Nanobody mutations at the surface of a molybdopterin synthase sulfur carrier subunit

This site asks a binder to cover exposed aromatic and aliphatic side chains while also satisfying the backbone groups and charged residues around them. The target is the molybdopterin synthase sulfur carrier subunit of Hoyosella rhizosphaerae, and the binder is a nanobody. All structures and binding outcomes described here are computed, and none is measured.

Target sequence: MRLVDDVTVTVRFFAAACRAAGAAEELVTVSEGTLLGELVDSLSVRSDELSRVLSRCQFLVDEEAVSNHDVVLRPGCTVDALPPFAGG

Starting nanobody: QVQLVESGGGLVQAGGSLRLSCAASGYFSGINFMGWFRQAPGKEREGVAAMMISEDLTLYADSVKGRFTISRDKGKNTVYLQMDSLKPEDTATYYCAAIKLSSVYWEALHWGQGTQVTVSS

Predicted starting complex, target first:
Amino acid sequence: MRLVDDVTVTVRFFAAACRAAGAAEELVTVSEGTLLGELVDSLSVRSDELSRVLSRCQFLVDEEAVSNHDVVLRPGCTVDALPPFAGG
Amino acid sequence: QVQLVESGGGLVQAGGSLRLSCAASGYFSGINFMGWFRQAPGKEREGVAAMMISEDLTLYADSVKGRFTISRDKGKNTVYLQMDSLKPEDTATYYCAAIKLSSVYWEALHWGQGTQVTVSS
């Protein structure tokens, strides 16, 4: 039996990211062991606008700044997408 | 009541550097970031850089990324803007601001009086 457990994370979109996503907050289901970069890639598939905005965002995971996208997402964590300042 | 006091502006040659300071005092309610906006004559006021109060996260406008660095003095309510590789188009009045990030937009709730930065060609 192959087990790929799902985990739920909360994604919060701020400013231009909120406008592009059409929501301020979403629950997103990902596979256990998913990296932040993989989550961002999956969200980027939704639209060209969201893809462009997310490519310019910095991220917080559980309110801590991350320096790279190789962070493993823990069950129940919160990811905040913060776009460039005043660039929208 | 929040008070924001900027300093460090001046005249500098293109390619030069300046360091702005913003001392904040008073009670901050609902504020997530401190940062800098600028306004050139005949233009809208635009965001330059912001720094989270509670975390070492910094955000920049695309036009200044890689040239400007925002920082803070831990243990004090002072924010700095190091401006390197200055260009004539950086000429503006620079305002310190206390900023609330909402889910929709960046909202500056308190402003300093501004400090002039002039970059000569």

Residues are numbered sequentially along each chain, without an antibody numbering scheme. In the starting model, binder Phe37, Ala50, Ile99 and Trp106 gather around target Phe85, whose backbone hydrogen-bonds to that of binder Tyr60. The binder's CDR2 loop lies against target Gln58, Leu60, Glu64, Ala65 and Leu82, while CDR3 meets target Phe14, Ala15 and Arg19. Binder Asp62 forms a salt bridge with target Arg56. Each candidate mutates the working design, the best binder so far, and is compared with it.

Candidate 1 combines E55V in CDR2 with S103P and V104L in CDR3. Binder Glu55 rests against target Glu64, while Ser103 and Val104 make backbone hydrogen bonds to target Ala15 and Arg19, respectively. The set is predicted to be neutral and is not kept. Both bonds survive, and Pro103 and Leu104 add contact with target Ala24 and Cys18, but Val55 only grazes the target. Small gains and losses may cancel.

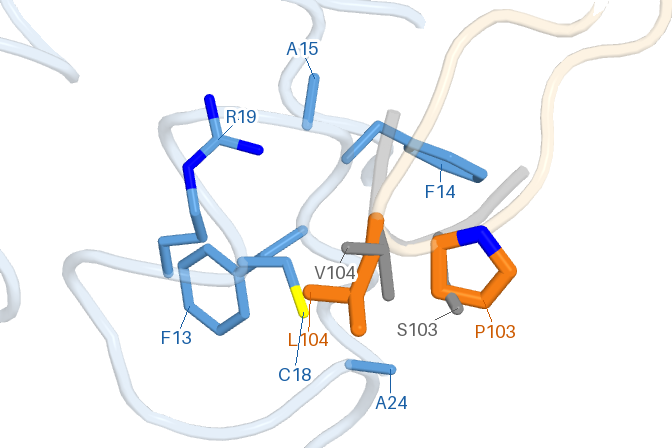
S103P and V104L near target Ala15, Cys18, Arg19 and Ala24, with old side chains gray, new ones orange and target residues blue. In every panel, a dashed line is a polar contact in that particular model; only those that persist from model to model count as bonds in the text.

Candidate 2 carries L101M, S102M and S103D in CDR3, where Leu101 lies against target Phe14, Ser102 brushes target Phe14 and Ala15, and Ser103 bonds to the latter's backbone. Predicted binding is about the same, so the working design stands. The pose shifts, giving binder Asp103 and Glu55 salt bridges to target Arg19 and Arg12. Lost nonpolar contacts, including that of binder Phe37 with target Phe85, may offset these charge pairs.

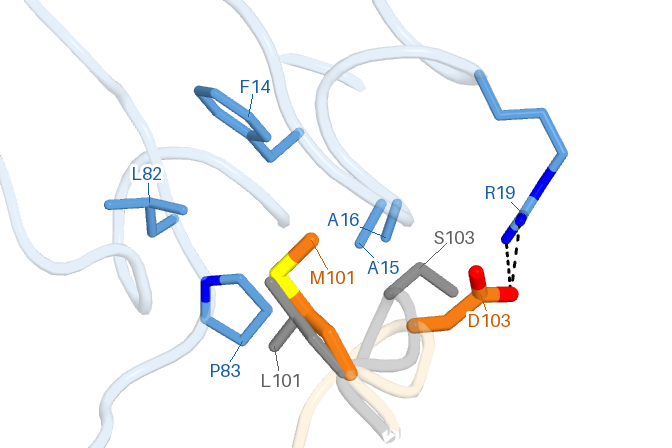
S103D and L101M near target Phe14, Ala16, Arg19 and Pro83, with the old binder laid onto the new pose.

Candidate 3 pairs A50M in CDR2 with L101R in CDR3, replacing residues that contact target Phe85 and Phe14. It is predicted to bind worse and is discarded. No reliable pose emerges, so crowding at position 50 and a charge at a nonpolar contact are only possible explanations.

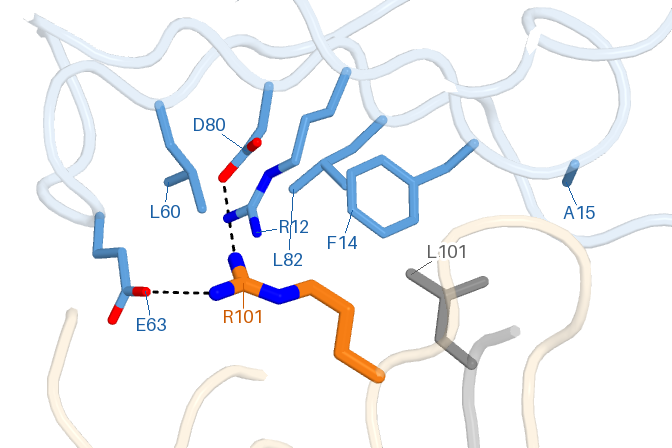
L101R with target Arg12, Phe14, Leu60 and Leu82.

Candidate 4 introduces L101M, V104L and Y105P into CDR3. The original residues respectively contact target Phe14, bond to target Arg19 and skim target Ala15. The mutations leave predicted binding essentially unchanged and are dropped. Met101 keeps the Phe14 contact, while Leu104 reaches target Cys18 but loses the Arg19 bond, perhaps an even trade. Pro105 makes no lasting contact.

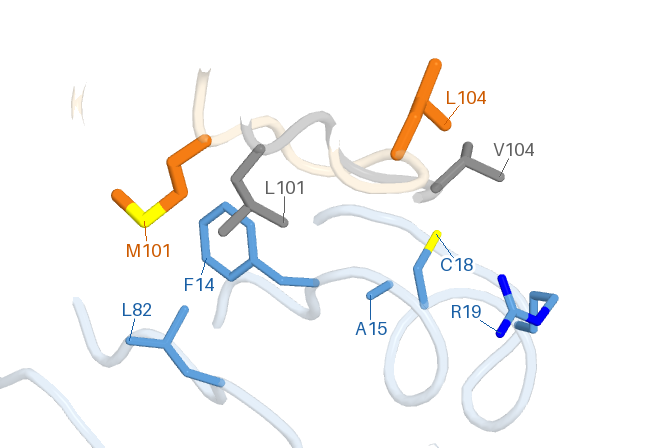
L101M and V104L beside target Phe14, Cys18 and Arg19.

Candidate 5 makes the single CDR3 mutation W106F, at a tryptophan lying against target Ala15 and Phe85. It is predicted to improve binding and becomes the working design. Phe106 contacts target Leu82 and Phe85, and binder Ala61 gains a backbone hydrogen bond with Phe85, although binder Ile99 loses its Phe85 contact and Val104 its bond to target Arg19. The smaller ring may let the target's tail settle against the framework backbone.

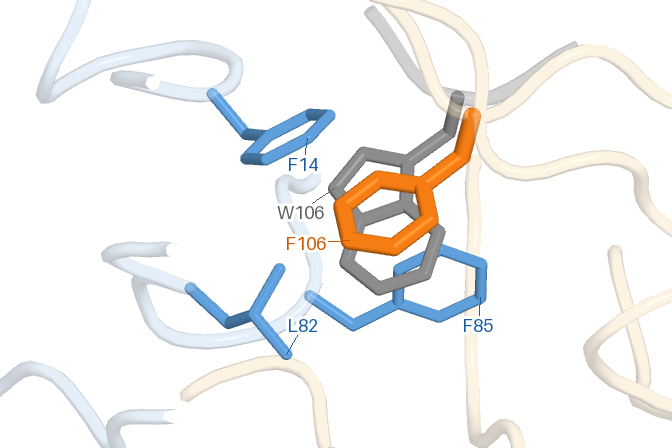
W106F with target Phe14, Leu82 and Phe85, the old binder superimposed on the new pose.

Candidate 6 applies S103P alone. In the working design, binder Ser103 now only skims target Phe13, Phe14 and Ala24. The mutation is predicted to be neutral and is not adopted. Proline lightly touches the same residues, plus target Ala15 and Cys18, and apparently buries too little surface to matter.

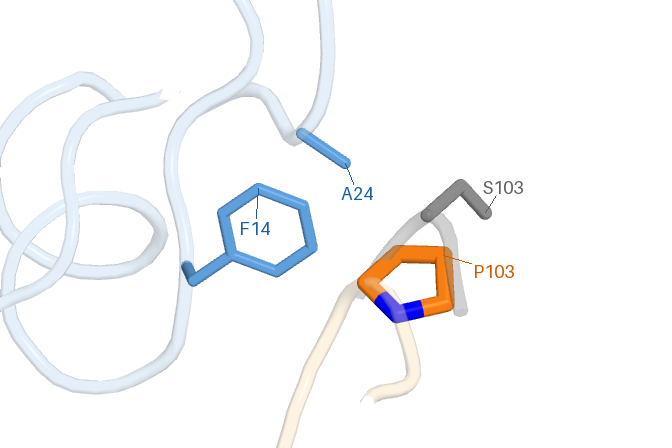
S103P beside target Phe14 and Ala24.

Candidate 7 combines S102T, V104L and Y105E in CDR3. Ser102 grazes target Phe14, Val104 shares a backbone hydrogen bond with target Ala15, and Tyr105 has no persistent contact. The result is a predicted gain, and all three mutations are carried forward. Leu104 bonds through the backbone to target Arg19, while binder Ile99 and Phe106 gain contact with target Phe85 and Ala15. Thr102 and Glu105 touch the target only lightly, so the loop as a whole may sit better, with no single mutation demonstrably responsible.

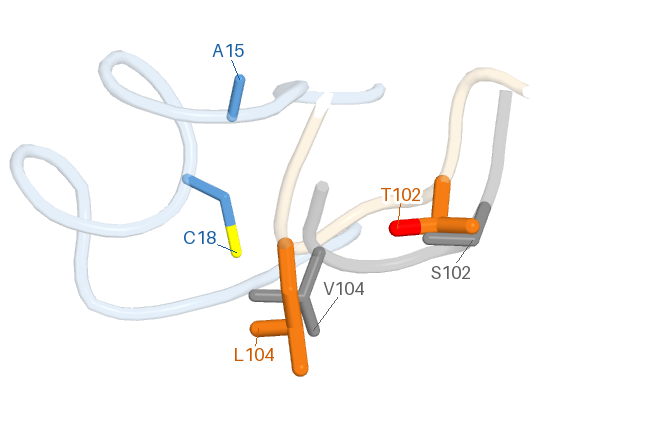
V104L and S102T near target Ala15 and Cys18, with the old binder overlaid on the new pose.

Candidate 8 places L57M in CDR2, where leucine contacts target Gln58, Leu60 and Leu82. Binding is predicted to be similar, and leucine stays. Methionine exchanges target Leu82 for Ala65, while binder Phe33 picks up Leu82. Either nonpolar side chain seems adequate here.

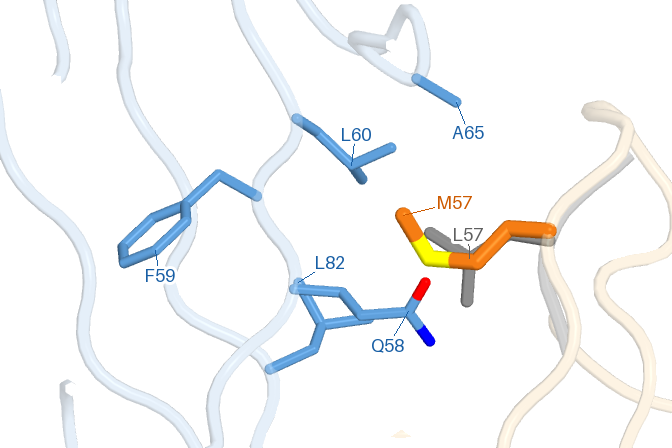
L57M among target Gln58, Leu60, Ala65 and Leu82.

Candidate 9 joins E55V to F106W. Binder Glu55 contacts target Glu64, and Phe106 lies against target Ala15 and Phe85. The pair is predicted to be strongly deleterious and is rejected. Val55 makes only glancing contacts, and Trp106 keeps Phe85 but loses Ala15. This agrees with the earlier preference for the smaller ring, though removing the glutamate may also contribute.

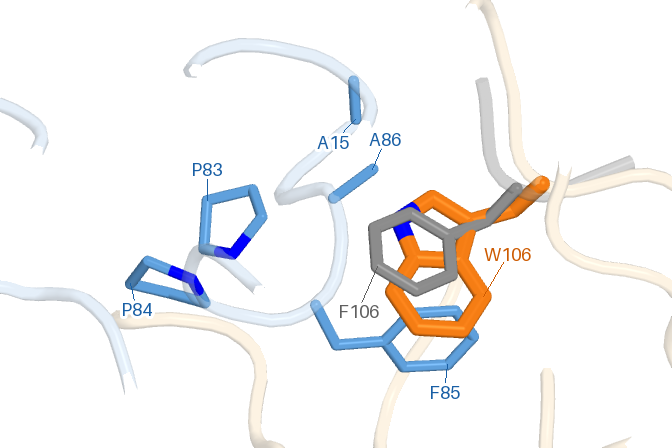
F106W near target Ala15, Pro83 and Phe85.

Candidate 10 has two CDR2 mutations, A50T and E55R, at residues touching target Phe85 and Glu64. A large predicted loss follows, and neither is kept. The complex cannot be modelled with confidence. Arginine might seem suited to target Glu63 and Glu64, but its effect cannot be separated from that of a branched threonine beside Phe85.

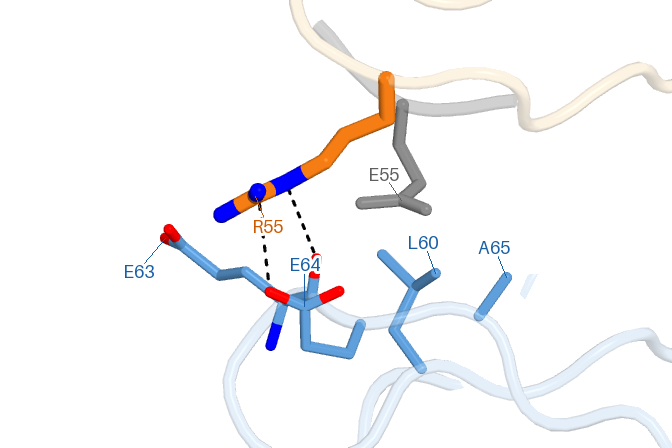
E55R with target Leu60, Glu63, Glu64 and Ala65.

Candidate 11 applies S103P to the current CDR3, in which Ser103 shares a backbone hydrogen bond with target Ala15. It is predicted to bind more tightly and becomes the working design. Pro103 retains the bond and rests against target Ala24, and its ring may stiffen a suitable loop shape. Context appears to matter: these contacts are only marginal in candidate 6, and in candidate 1 any benefit may be masked by E55V.

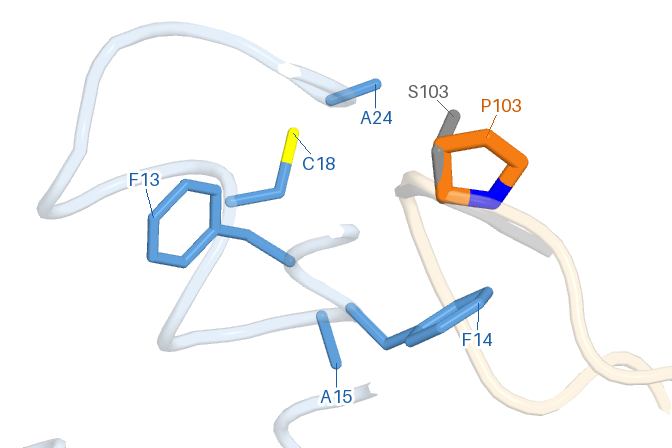
S103P with target Phe14, Ala15, Cys18 and Ala24.

Candidate 12 introduces A50Y in CDR2 and I99F in CDR3, both at residues that contact target Phe85. The pair is predicted to impair binding and is set aside. Tyr50 touches Phe85 and hydrogen-bonds to the backbone of target Pro83, but Phe99 scarcely reaches Phe85, and binder Tyr60 loses its backbone bond to that residue. The added bulk probably displaces the target's tail.

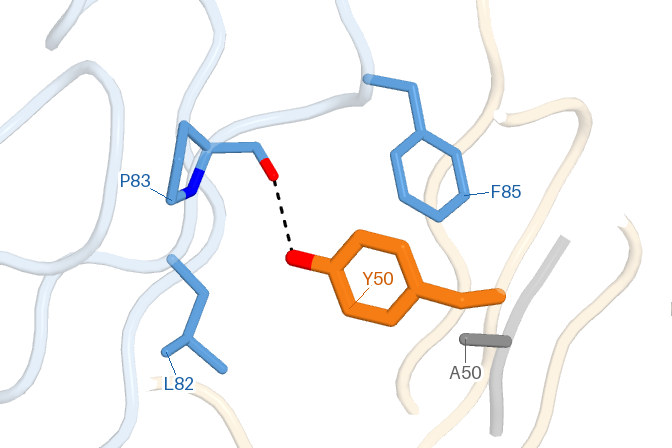
A50Y beside target Leu82, Pro83 and Phe85.

Candidate 13 combines A50N and D56Y in CDR2, where Ala50 meets target Phe85 and Asp56 brushes target Ala65. It is predicted to bind much more weakly, leaving the working design in place. Both new residues keep these contacts, and only that of binder Phe37 with target Gly87 disappears. The contacts explain little, although burying a polar amide against Phe85 could be costly.

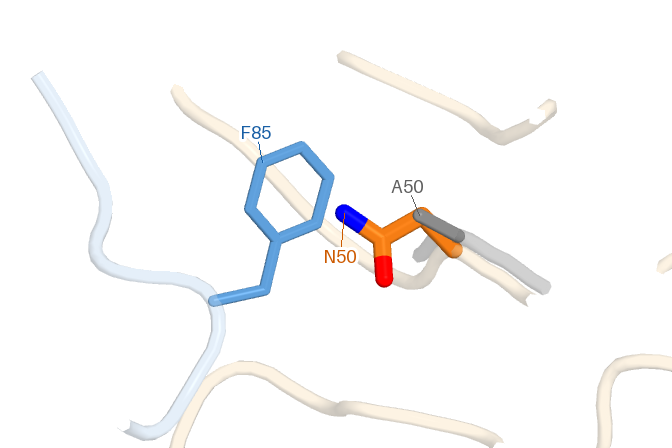
A50N next to target Phe85.

Candidate 14 makes F106Q, replacing the CDR3 ring that contacts target Ala15 and Phe85. The predicted loss is large, and phenylalanine is retained. Gln106 still reaches Phe85 but gives up Ala15, and losses elsewhere include the bond from binder Leu104 to target Arg19. A flexible, polar side chain is probably a poor substitute in this nonpolar space.

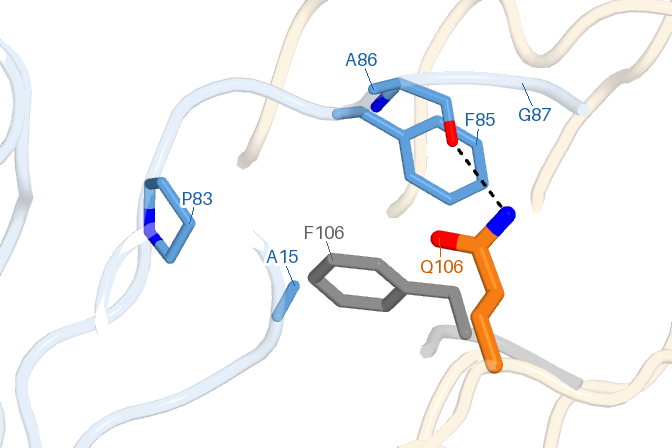
F106Q with target Ala15, Pro83, Phe85 and Gly87.

Candidate 15 pairs F28M in CDR1 with T58P in CDR2. Binder Phe28 has no stable target contact, and binder Thr58 makes a backbone hydrogen bond to target Gln58. The pair is predicted to be beneficial and enters the working design. Pro58 keeps the bond, Met28 stays out of contact, and binder Leu57 loses target Leu60 and Leu82. These contacts do not explain the gain. Proline may restrain CDR2, but its effect is not isolated.

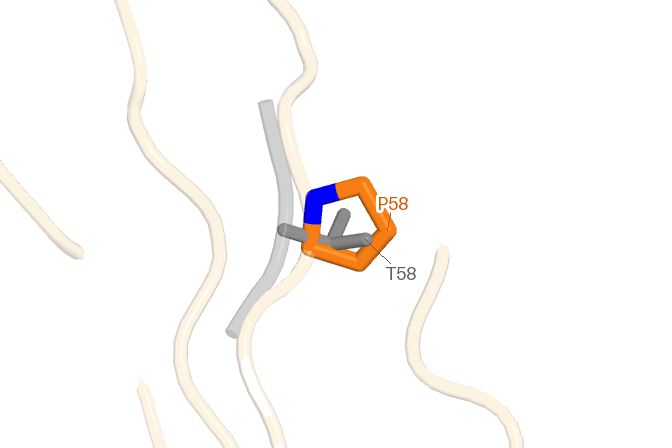
T58P, with no target residue close enough to be drawn.

Candidate 16 carries L59I in CDR2 with E105W and F106I in CDR3. Leu59 contacts target Gln58 and Phe85, Glu105 grazes target Ala15, and Phe106 meets both Ala15 and Phe85. It is predicted to bind far worse and is discarded. There is no dependable pose to inspect. Losing the ring at position 106 is a plausible cause, given candidate 14, but the other mutations may share responsibility.

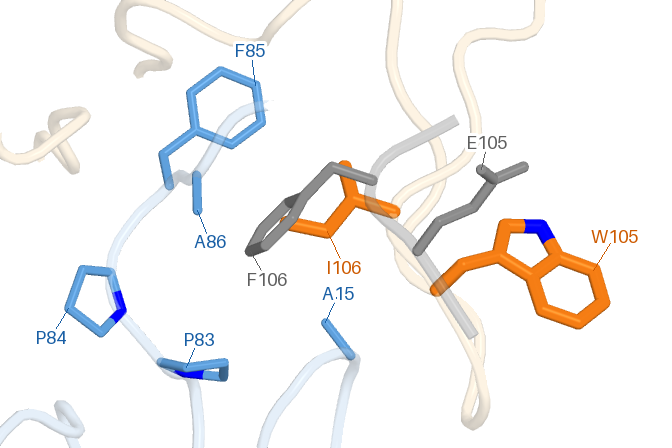
F106I and E105W near target Ala15, Pro83 and Phe85.

Candidate 17 combines N32D and M34L in CDR1 with M52L in CDR2. Of the original residues, only Met52 steadily touches the target, at Leu60. Binding is predicted to improve, and all three are carried forward. Leu52 keeps that contact, while Asp32 and Leu34 make none that lasts. The contacts offer no explanation, though packing within the nanobody might change.

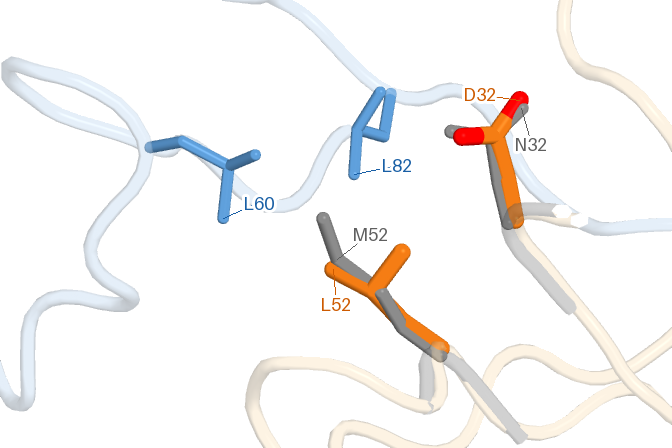
M52L and N32D with target Leu60 and Leu82.

Candidate 18 makes A50L alone, at the CDR2 alanine against target Phe85. It is predicted to impair binding severely and is rejected. Leu50 still touches Phe85, but that residue loses its backbone bond with binder Tyr60 and its contact with binder Ile99. Since leucine is also nonpolar, limited room is the likely cause, consistent with the predicted losses in every candidate that enlarges this position.

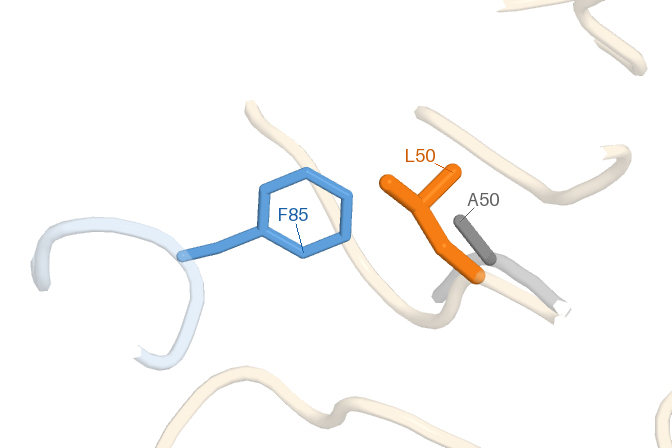
A50L next to target Phe85.

Candidate 19 introduces E105Y in CDR3, where the glutamate now rests against target Gly88. The mutation is predicted to be neutral, and glutamate stays. Tyr105 only brushes target Ala15, while binder Phe37 gains contact with target Gly87. The Gly88 contact therefore seems dispensable.

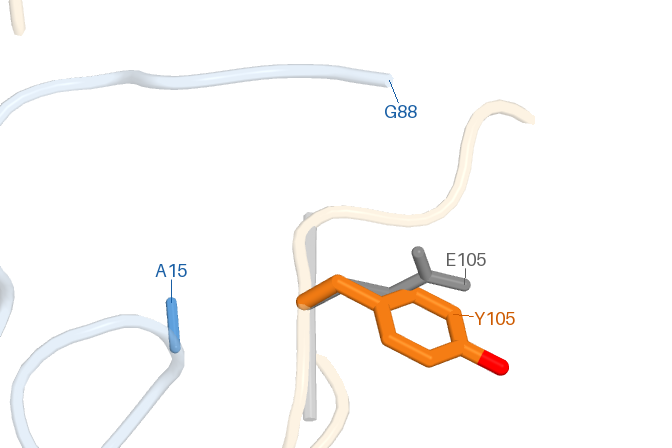
E105Y near target Ala15 and Gly88.

The best design overall is candidate 17, which carries F28M, N32D, M34L, M52L, T58P, S102T, S103P, V104L, Y105E and W106F. It is predicted to bind far better than the starting nanobody, and its interface is modelled with confidence.

Final sequence: QVQLVESGGGLVQAGGSLRLSCAASGYMSGIDFLGWFRQAPGKEREGVAAMLISEDLPLYADSVKGRFTISRDKGKNTVYLQMDSLKPEDTATYYCAAIKLTPLEFEALHWGQGTQVTVSS

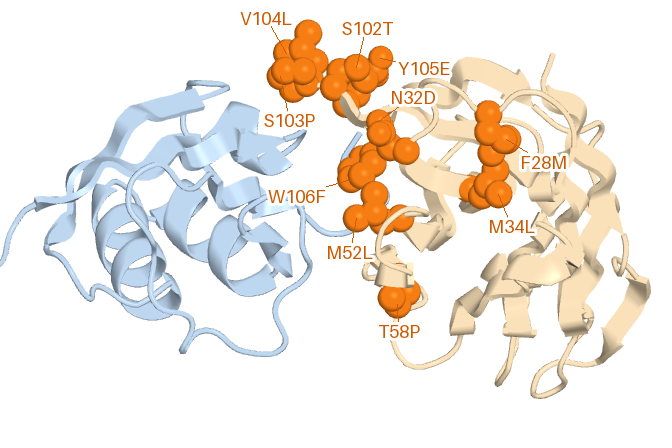
The whole final complex, with the target pale blue, the binder pale orange and side chains that differ from the start as orange spheres.

The predictions favor a binder that fits closely around target Phe85, using Phe37, Ile99, a small alanine at position 50 and phenylalanine at position 106. This arrangement leaves the backbones of binder Tyr60 and Ala61 able to hydrogen-bond to Phe85, with binder Asp62 paired to target Arg56 nearby. In CDR3, they favor a nonpolar residue at position 101 against target Phe14, and Pro103 where the loop lets it meet target Ala24, together with backbone bonds to target Ala15 and Arg19. In CDR2, the favored design covers target Gln58, Leu60 and Ala65 with leucines at positions 52, 57 and 59, and keeps Glu55 hydrogen-bonded to the Ala65 backbone. Binder Leu52, Pro58, Thr102, Leu104 and the CDR1 mutations are supported only as members of groups.

Binder position 57 tolerates methionine, and position 105 accepts glutamate or tyrosine. The predictions argue against larger residues at position 50, whether polar or nonpolar, and against tryptophan, glutamine and possibly isoleucine at position 106. New salt bridges or hydrogen bonds bring no predicted advantage in candidates 2 and 12, where the fit around target Phe85 is disturbed.